The target is the transcriptional regulator MraZ from an Actinomycetes bacterium.

Target sequence: MTLFVGNYRHSIDEKGRLVLPSRFRTPFEGAGYIAPYEMNVVGIWTVENFERDYEKRFARLHESVEYDERFRNTNFHTYQIEIDKQGRFLLNPQLREMFGLDGEVVFAGNGDHIEVWTPDAYASSIEANVSIFAKTIA

Starting minibinder sequence: MKKASKLSPEEMYEFLKRFAASFGLTVEEFLEVMDAIAKAIDTGDASPVEEKFDENELAFLFMFMNLMDYYAQEAAEERRRRRGKGGRRR

Backbone model:
Amino acid sequence: MTLFVGNYRHSIDEKGRLVLPSRFRTPFEGAGYIAPYEMNVVGIWTVENFERDYEKRFARLHESVEYDERFRNTNFHTYQIEIDKQGRFLLNPQLREMFGLDGEVVFAGNGDHIEVWTPDAYASSIEANVSIFAKTIA
Amino acid sequence: MKKASKLSPEEMYEFLKRFAASFGLTVEEFLEVMDAIAKAIDTGDASPVEEKFDENELAFLFMFMNLMDYYAQEAAEERRRRRGKGGRRR
């Protein structure tokens, strides 16, 4: 299983494509999965990491109605992506519209997946994380 | 753009000590954890890290690492802007 850490800025081109940061490309080997992750972010997984994550999520099915609804919603909006040799892939228009991804984005590694953020949302997430750390270590 | 003041080595050590203590670790043990995560990234095998920490602990560690990376990039961008404006030795 591959881990992802670090943040990188890129822009969506006029054809709706993004370039995966070069540090993140090799584990994908030309393919991956993209889906909603949390309320405000899009996630990108390698095929291997997605299958591991899917198995974990599937094992929790029927723990609650809320969990089952989130499971179905995520699956309904999950897409396989093709990543070319330059790291380009098409950002699905539904996900782009749903999450307000336009112009510049931030790719942020977060363990077994990569997240795609607007720059403003990422900065806000960082500020919230500082508050969490301050409370935790106080 | 925000610019954090530099922490003295003593202030940085105290911060790391408190953060490591939230995991029940010494600073040395925490640095070993960071090294293990770096090795997992390099090798593509997260098993040693996954065996040591539960899902919530890992999420918190990754959040910390992204926070540090974000501010390191901000600091590096600041140095490049200052170098680009006046250049060194100007």

None of these binders was made or tested, so every structure and binding effect is a computed prediction.

## Variant 1

Does binding survive the binder edits Phe15→Gln/Asp45→Arg/Asp69→Glu intact?

Result: No, it is predicted to weaken. Neither this variant nor the starting design has a reliably modelled position on the target, so contacts cannot say why. The starting design remains the parent, the best design so far and the base for new edits.

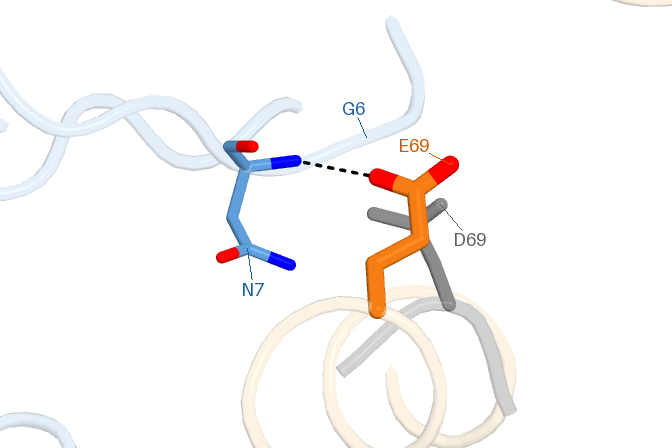
Asp69→Glu beside target Gly6 and Asn7, with the old side chain in gray, the new one in orange and target residues in blue. Each close-up shows one of several predicted models, with close polar atoms joined by dashes; the text goes by what most predictions agree on, which may be fewer bonds.

## Variant 2

If Phe62→Ile/Met63→Thr/Asp69→Glu were the only difference from the parent, would binding remain the same?

Result: Yes, it is predicted to stay about the same. Binder helix 4 takes two smaller, branched side chains and a longer acidic one, but its placement on the target is still uncertain. The edits are not kept.

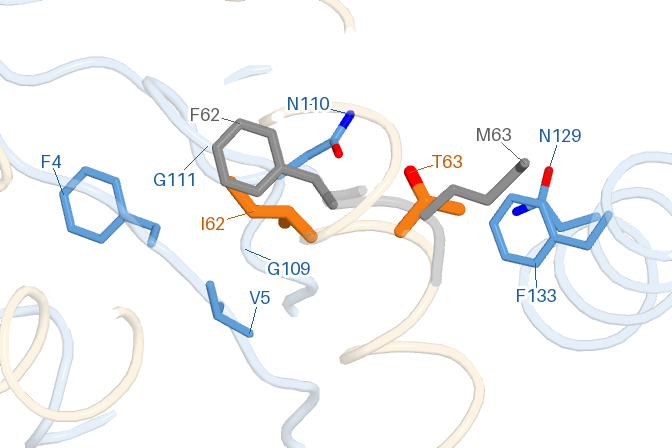
Phe62→Ile/Met63→Thr with target residues including Val5, Asn110, Asn129 and Phe133.

## Variant 3

Does Phe19→Gln/Phe64→Trp/Tyr70→Arg compromise recognition of the target?

Result: Yes, predicted recognition suffers. Binder helices 1 and 4 each trade an aromatic ring for a polar or charged group, while position 64 grows bulkier. Without a dependable complex the cause stays open, and the parent stands.

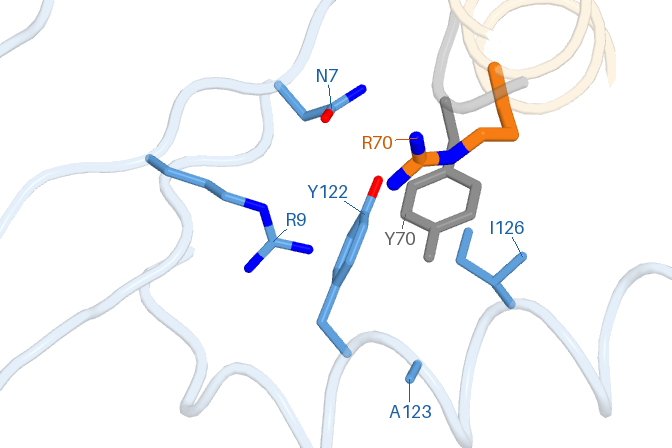
Tyr70→Arg with target Asn7, Arg9, Tyr122, Ala123 and Ile126.

## Variant 4

Up, down or flat: how does Leu67→Val affect binding?

Result: Up, in the prediction. The binder now has a credible position on the target, with Val67 of helix 4 resting against target Ile126 and Phe133. Valine is still hydrophobic but shorter than leucine, which may let the helix settle closer to this nonpolar patch. This variant becomes the parent.

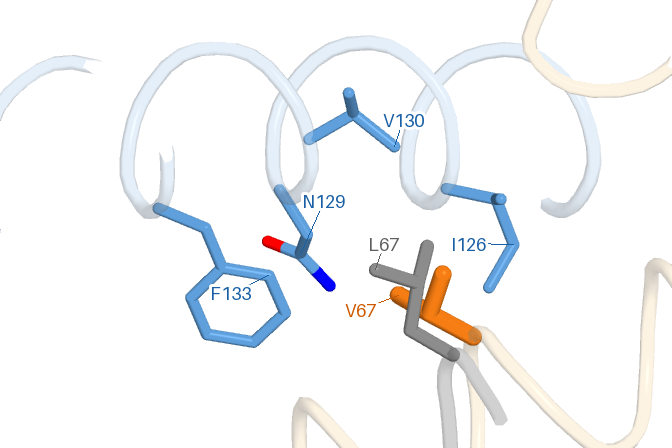
Leu67→Val with target Ile126, Asn129, Val130 and Phe133.

## Variant 5

What does Phe19→Trp/Ser22→Met/Phe64→Met do to the binder's affinity?

Result: It lowers the predicted affinity. In the parent, binder Phe19 and Phe64 both lie against target Phe133. Phe19 also meets target Ile137, which binder Ser22 just grazes. After the edits, no clear binding arrangement remains. Two larger side chains on helix 1 may crowd the patch, or the ring at 64 may be missed. The edits are dropped.

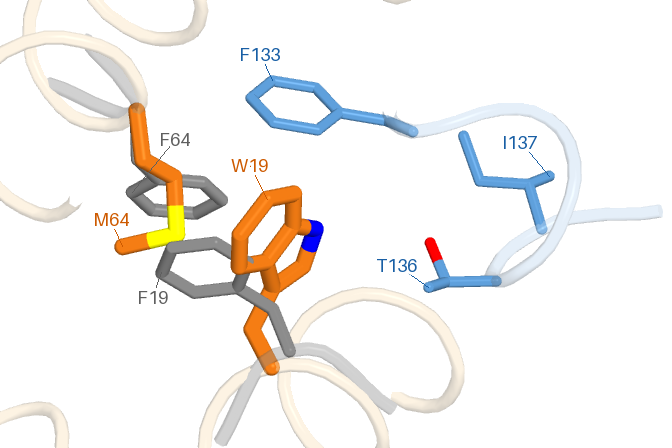
Phe19→Trp/Phe64→Met with target Phe133, Thr136 and Ile137.

## Variant 6

How would you rate Glu50→Gln/Asp69→Ser/Tyr71→Glu as a change to binding?

Result: Harmful, by prediction. In the parent, binder Glu50 touches target Met1 and forms a salt bridge with target Arg52. Binder Asp69 hydrogen-bonds to the backbone and side chain of target Asn7, and binder Tyr71 covers target Ile126 and Val130.

The edits remove a charge, shorten a hydrogen-bonding side chain and bring an acid to a hydrophobic surface. Any of these could explain why the binder no longer docks convincingly. The parent stays.

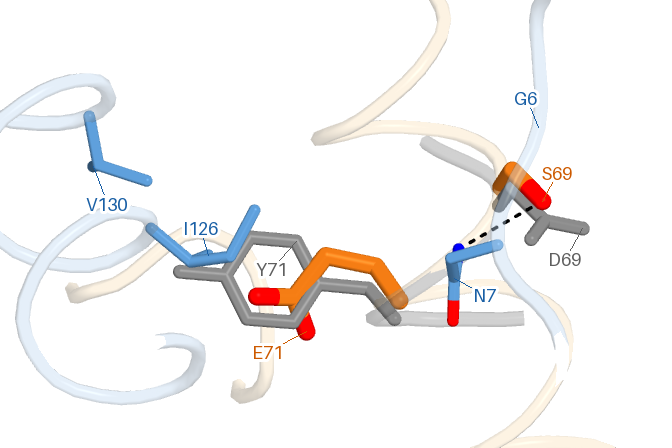
Asp69→Ser/Tyr71→Glu with target Gly6, Asn7, Ile126 and Val130.

## Variant 7

Does binding survive Ala4→Leu/Ala46→Leu/Tyr71→Arg intact?

Result: No, it is predicted to weaken greatly. In the parent, binder Ala4 has no lasting contact, Ala46 on helix 3 sits against target Leu3, and Tyr71 lies on target Ile126 and Val130. The variant cannot be placed with confidence. Leucine may be too large at 46, or arginine may suit the nonpolar patch poorly. None of the edits is kept.

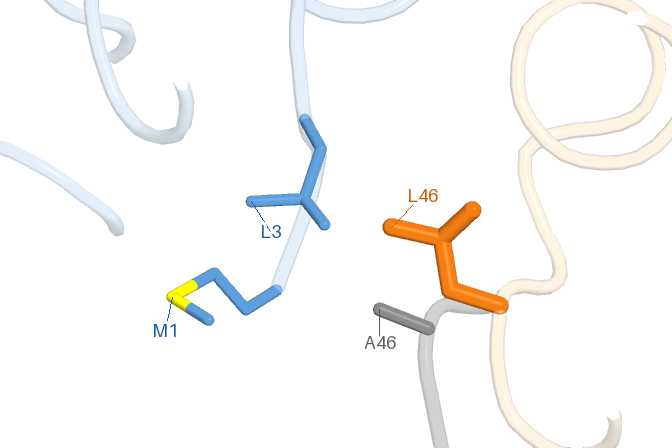
Ala46→Leu with target Met1 and Leu3.

## Variant 8

If Phe60→Ala were the only difference from the parent, would binding remain the same?

Result: No, it is predicted to increase. Phe60 on binder helix 4 leans on target Thr136, whereas alanine makes no steady contact. The binder shifts: its Met1 reaches target Pro119, and its Lys2 meets target Asp120 with a backbone hydrogen bond. Meanwhile binder Phe15 leaves target Ile137, and binder Phe64 and Val67 leave target Phe133.

The large ring may have held the binder in a poorer orientation, so a side chain that touches the target is not necessarily helping. This variant is the new parent.

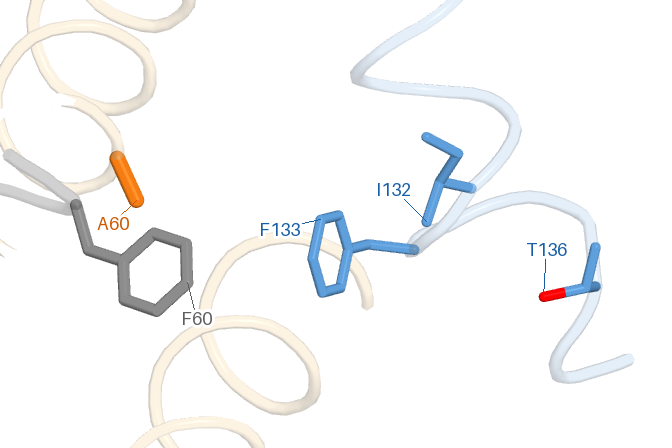
Phe60→Ala with target Ile132, Phe133 and Thr136.

## Variant 9

Does Asn66→Gly compromise recognition of the target?

Result: No, predicted recognition is essentially unaffected. Asn66 on binder helix 4 hydrogen-bonds to the backbone of target Gly109, while glycine only brushes target Tyr122 and Ile126. The bond may bring little net gain, since polar groups must give up water to pair. The parent keeps Asn66.

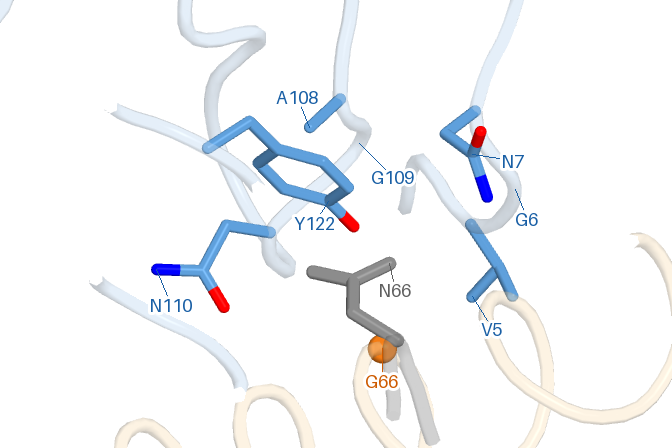
Asn66→Gly with target residues including Gly6, Asn7, Gly109 and Tyr122.

## Variant 10

Up, down or flat: how does Leu7→Phe affect binding?

Result: Down, as modelled. Leu7, in the binder's N-terminal loop, nestles against target Val130, and phenylalanine fails to hold that contact. Binder Met1 and Lys2 also let go of target Pro119 and Asp120, suggesting that the ring unsettles the loop. New contacts from binder Ala46 to target Met1 and binder Tyr70 to target Ala123 apparently do not compensate. Leu7 stays.

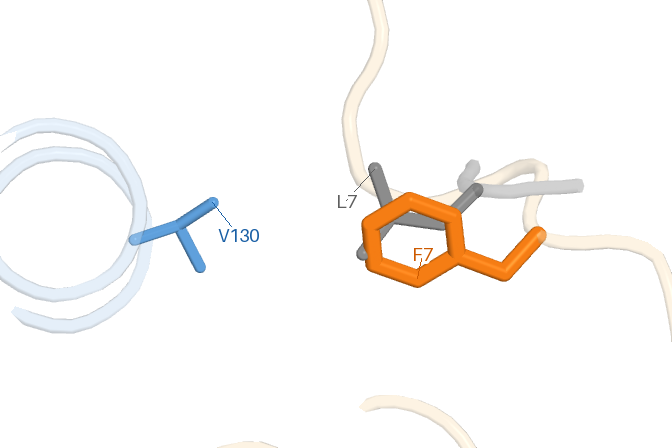
Leu7→Phe with target Val130.

## Variant 11

What does Ala59→Lys/Phe62→Ile/Tyr71→Lys do to affinity?

Result: It lowers the computed affinity. On binder helix 4, position 59 exchanges a faint contact with target Asn110 for one with Tyr37. Binder Ile62 keeps target Val5 and Asn110 but loses Leu3 and Gly111. Binder Lys71 gives up target Ile126 and Val130 for a salt bridge with Glu127, and the binder's first two residues release target Pro119 and Asp120.

Losing the tyrosine's packing is a plausible cost, though it is not isolated here. The parent is unchanged.

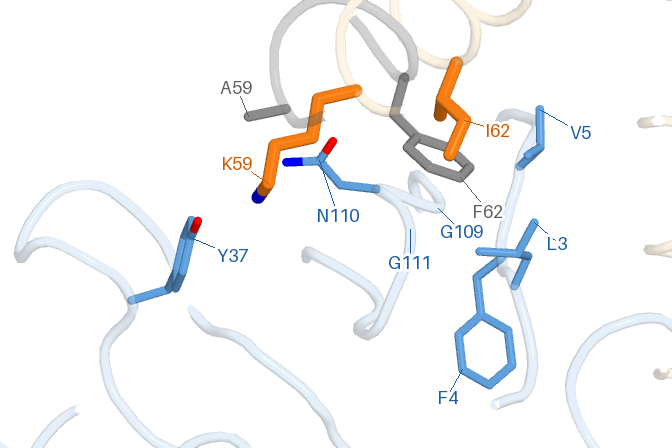
Phe62→Ile/Ala59→Lys with target residues including Leu3, Val5, Tyr37 and Asn110.

## Variant 12

How would you rate Arg18→Lys/Ala46→Ser/Ala59→Lys as a change to binding?

Result: Beneficial, by prediction. Binder position 18 stays on target Phe133 and swaps a hydrogen bond to Thr136 for packing against Ile137. Binder Ser46, still small, keeps target Leu3 and adds Met1. Binder Lys59 forms a salt bridge with target Glu38, beyond alanine's reach.

Together these seem to outweigh two lost contacts, binder Glu50 with target Met1 and binder Glu55 with target Lys56. All three edits carry forward.

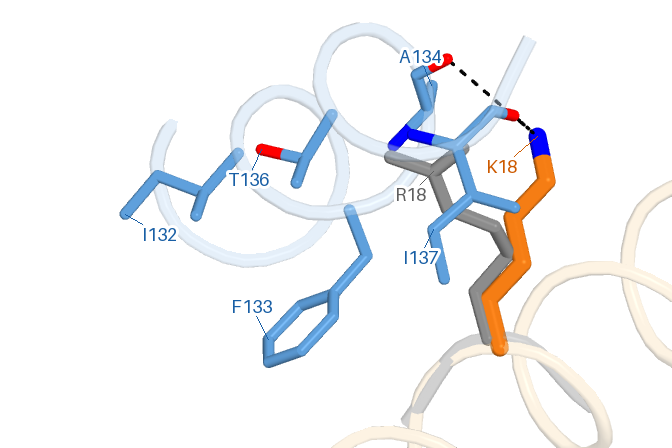
Arg18→Lys with target residues including Phe133, Thr136 and Ile137.

## Variant 13

Does binding survive Ser5→Lys/Ala60→Glu/Phe62→Ile intact?

Result: Yes, and it is predicted to improve. Binder position 5 loses its side-chain hydrogen bond to target Glu127 but keeps the backbone one. Position 60 still has no steady partner, and Ile62 again retains only target Val5 and Asn110.

The gains lie elsewhere: binder Ala4 meets target Glu127, binder Glu55 regains target Lys56, and binder Asn66 bonds to the backbone of target Gly6, although binder Lys59 loses target Glu38. A better overall fit may be responsible, but no single edit can be credited. All three join the parent.

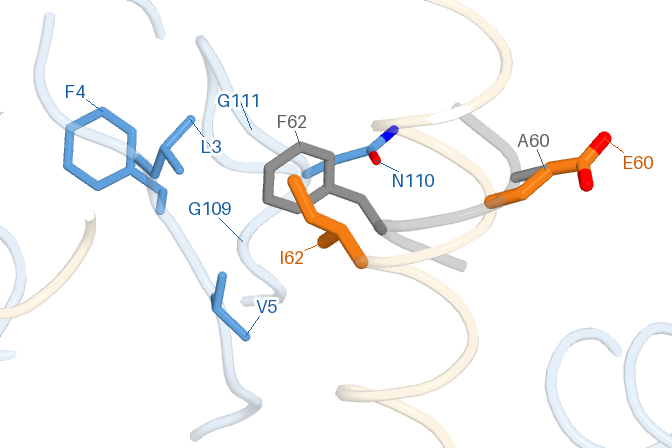
Phe62→Ile/Ala60→Glu with target residues including Leu3, Val5, Asn110 and Gly111.

## Variant 14

If Met1→Ser/Phe15→Tyr/Gln73→Leu were the only difference from the parent, would binding remain the same?

Result: No, it is expected to increase. Tyr15 on binder helix 1 keeps a ring against target Val130 and Phe133 and adds a hydrogen bond to Asn129, as suits a nonpolar patch with a polar edge. Binder Leu73 packs against target Asn7, where glutamine bonded to the backbone. Position 1 only skims target Asp120 either way.

Binder Met63, Val67 and Asp69 also gain packing with target Ile126, Asn129 and Asn7 respectively, while binder Lys18 leaves target Ile137. The edits share the credit and are all kept.

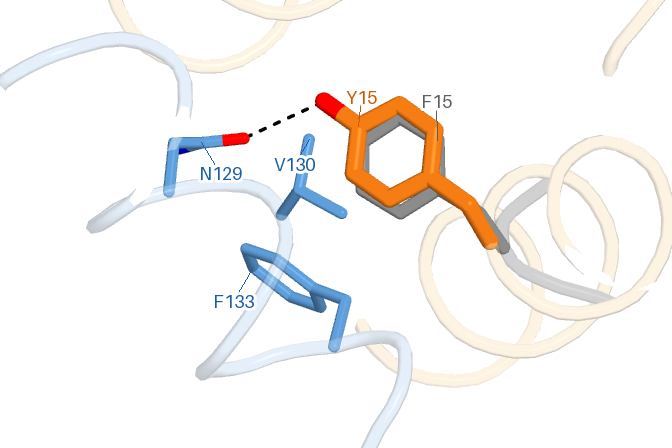
Phe15→Tyr with target Asn129, Val130 and Phe133.

## Variant 15

Does Glu74→Leu compromise recognition of the target?

Result: Yes, predicted recognition falls sharply. Glu74 on binder helix 4 forms a salt bridge with target Arg9, and uncharged leucine finds no stable contact. Binder Lys2 also loses target Asp120 and Ala123, though binder Tyr70 picks up Ala123. Because the edit stands alone, it suggests that the charge pair anchors the interface. Glu74 stays.

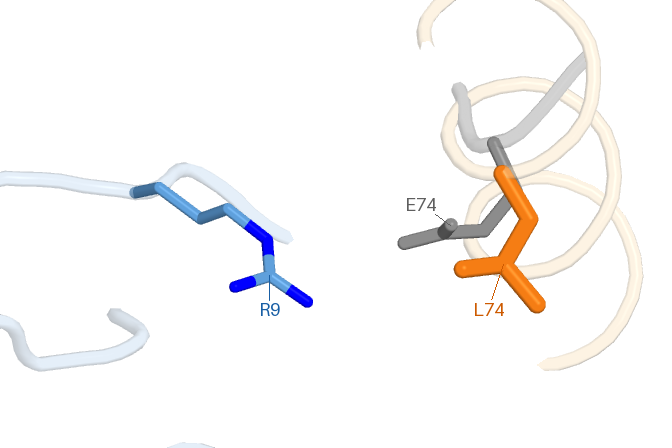
Glu74→Leu with target Arg9.

## Variant 16

Up, down or flat: how does Tyr15→Leu/Tyr71→Lys/Arg89→Pro affect binding?

Result: Far down, in the prediction. Binder Leu15 touches target Phe133 and Ala134 but loses Val130 and the hydrogen bond to Asn129. Binder Lys71 trades target Ile126 for a salt bridge with Glu127, and Pro89 in the binder's tail loses arginine's contact with target Tyr8. Binder Lys2 again releases target Asp120 and Ala123.

New packing elsewhere against target Leu3 and Phe133 does not rescue the variant. Removing two rings from one hydrophobic surface may be the main cost. The edits are discarded.

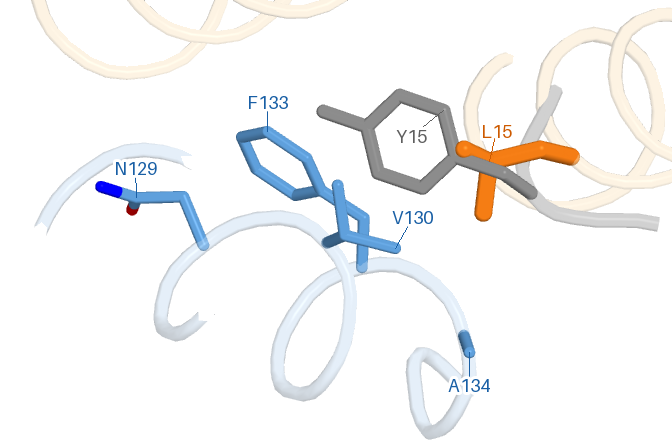
Tyr15→Leu with target Asn129, Val130, Phe133 and Ala134.

## Variant 17

What does Glu55→Gln do to affinity?

Result: Nothing meaningful; predicted affinity holds steady. Glu55 on binder helix 4 pairs with target Lys56 but also sits near the negative target Asp112. Glutamine only grazes Lys56, so the lost attraction and the relieved repulsion may cancel. Binder Ala4 and Ser22 lose target Ala123 and Phe133 respectively, at little apparent cost. The parent is retained.

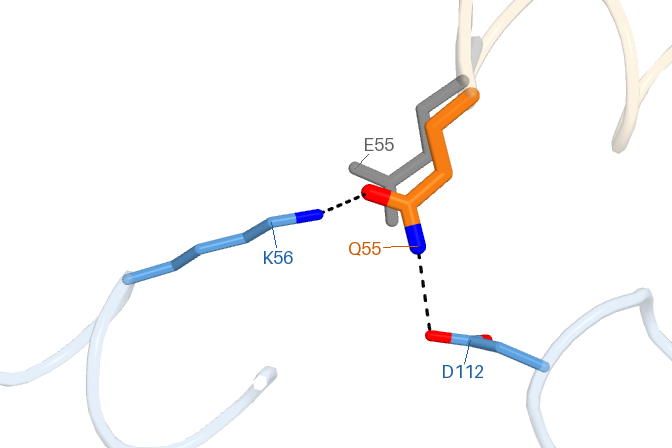
Glu55→Gln with target Lys56 and Asp112.

## What this target wants

The best design is variant 14, which has a confidently modelled interface and is predicted to bind far better than the start.

Final sequence: SKKAKKLSPEEMYEYLKKFAASFGLTVEEFLEVMDAIAKAIDTGDSSPVEEKFDENELKELIMFMNVMDYYALEAAEERRRRRGKGGRRR

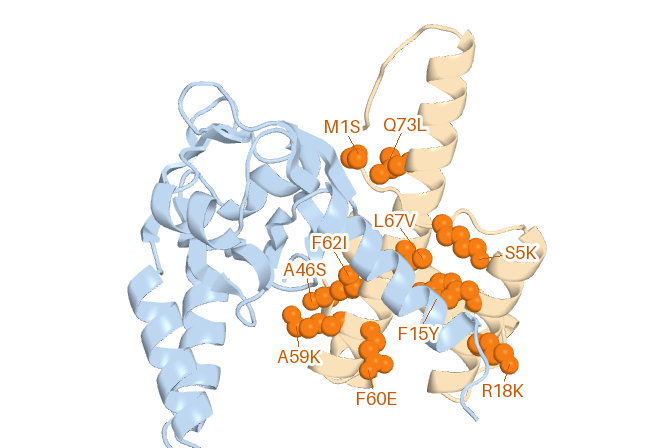
The final complex, with the target in pale blue, the binder in pale orange and side chains that differ from the start as orange spheres.

The predictions favor hydrophobic cover for target Ile126, Val130 and Phe133. Size matters here: valine does better than leucine at binder position 67, and leucine better than phenylalanine at 7. Binder Tyr15, Phe19, Tyr70 and Tyr71 supply rings, with Tyr15 also bonding to target Asn129.

Along the target's N-terminal stretch, they favor an acid at binder position 74, facing target Arg9. The best design also sets Asp69 and Leu73 against target Asn7, Ile62 against target Val5 and a small Ser46 against target Met1 and Leu3, while its Lys59 pairs with target Asp112. None of those five positions was edited alone.

The predictions argue against phenylalanine at binder position 60, leucine in place of Glu74 and, less directly, a charge at 71, which appears only in multi-edit variants that fare worse. They also favor leaving the binder's N-terminal loop seated, since every variant that pulls Lys2 away from target Asp120 is predicted to bind less well.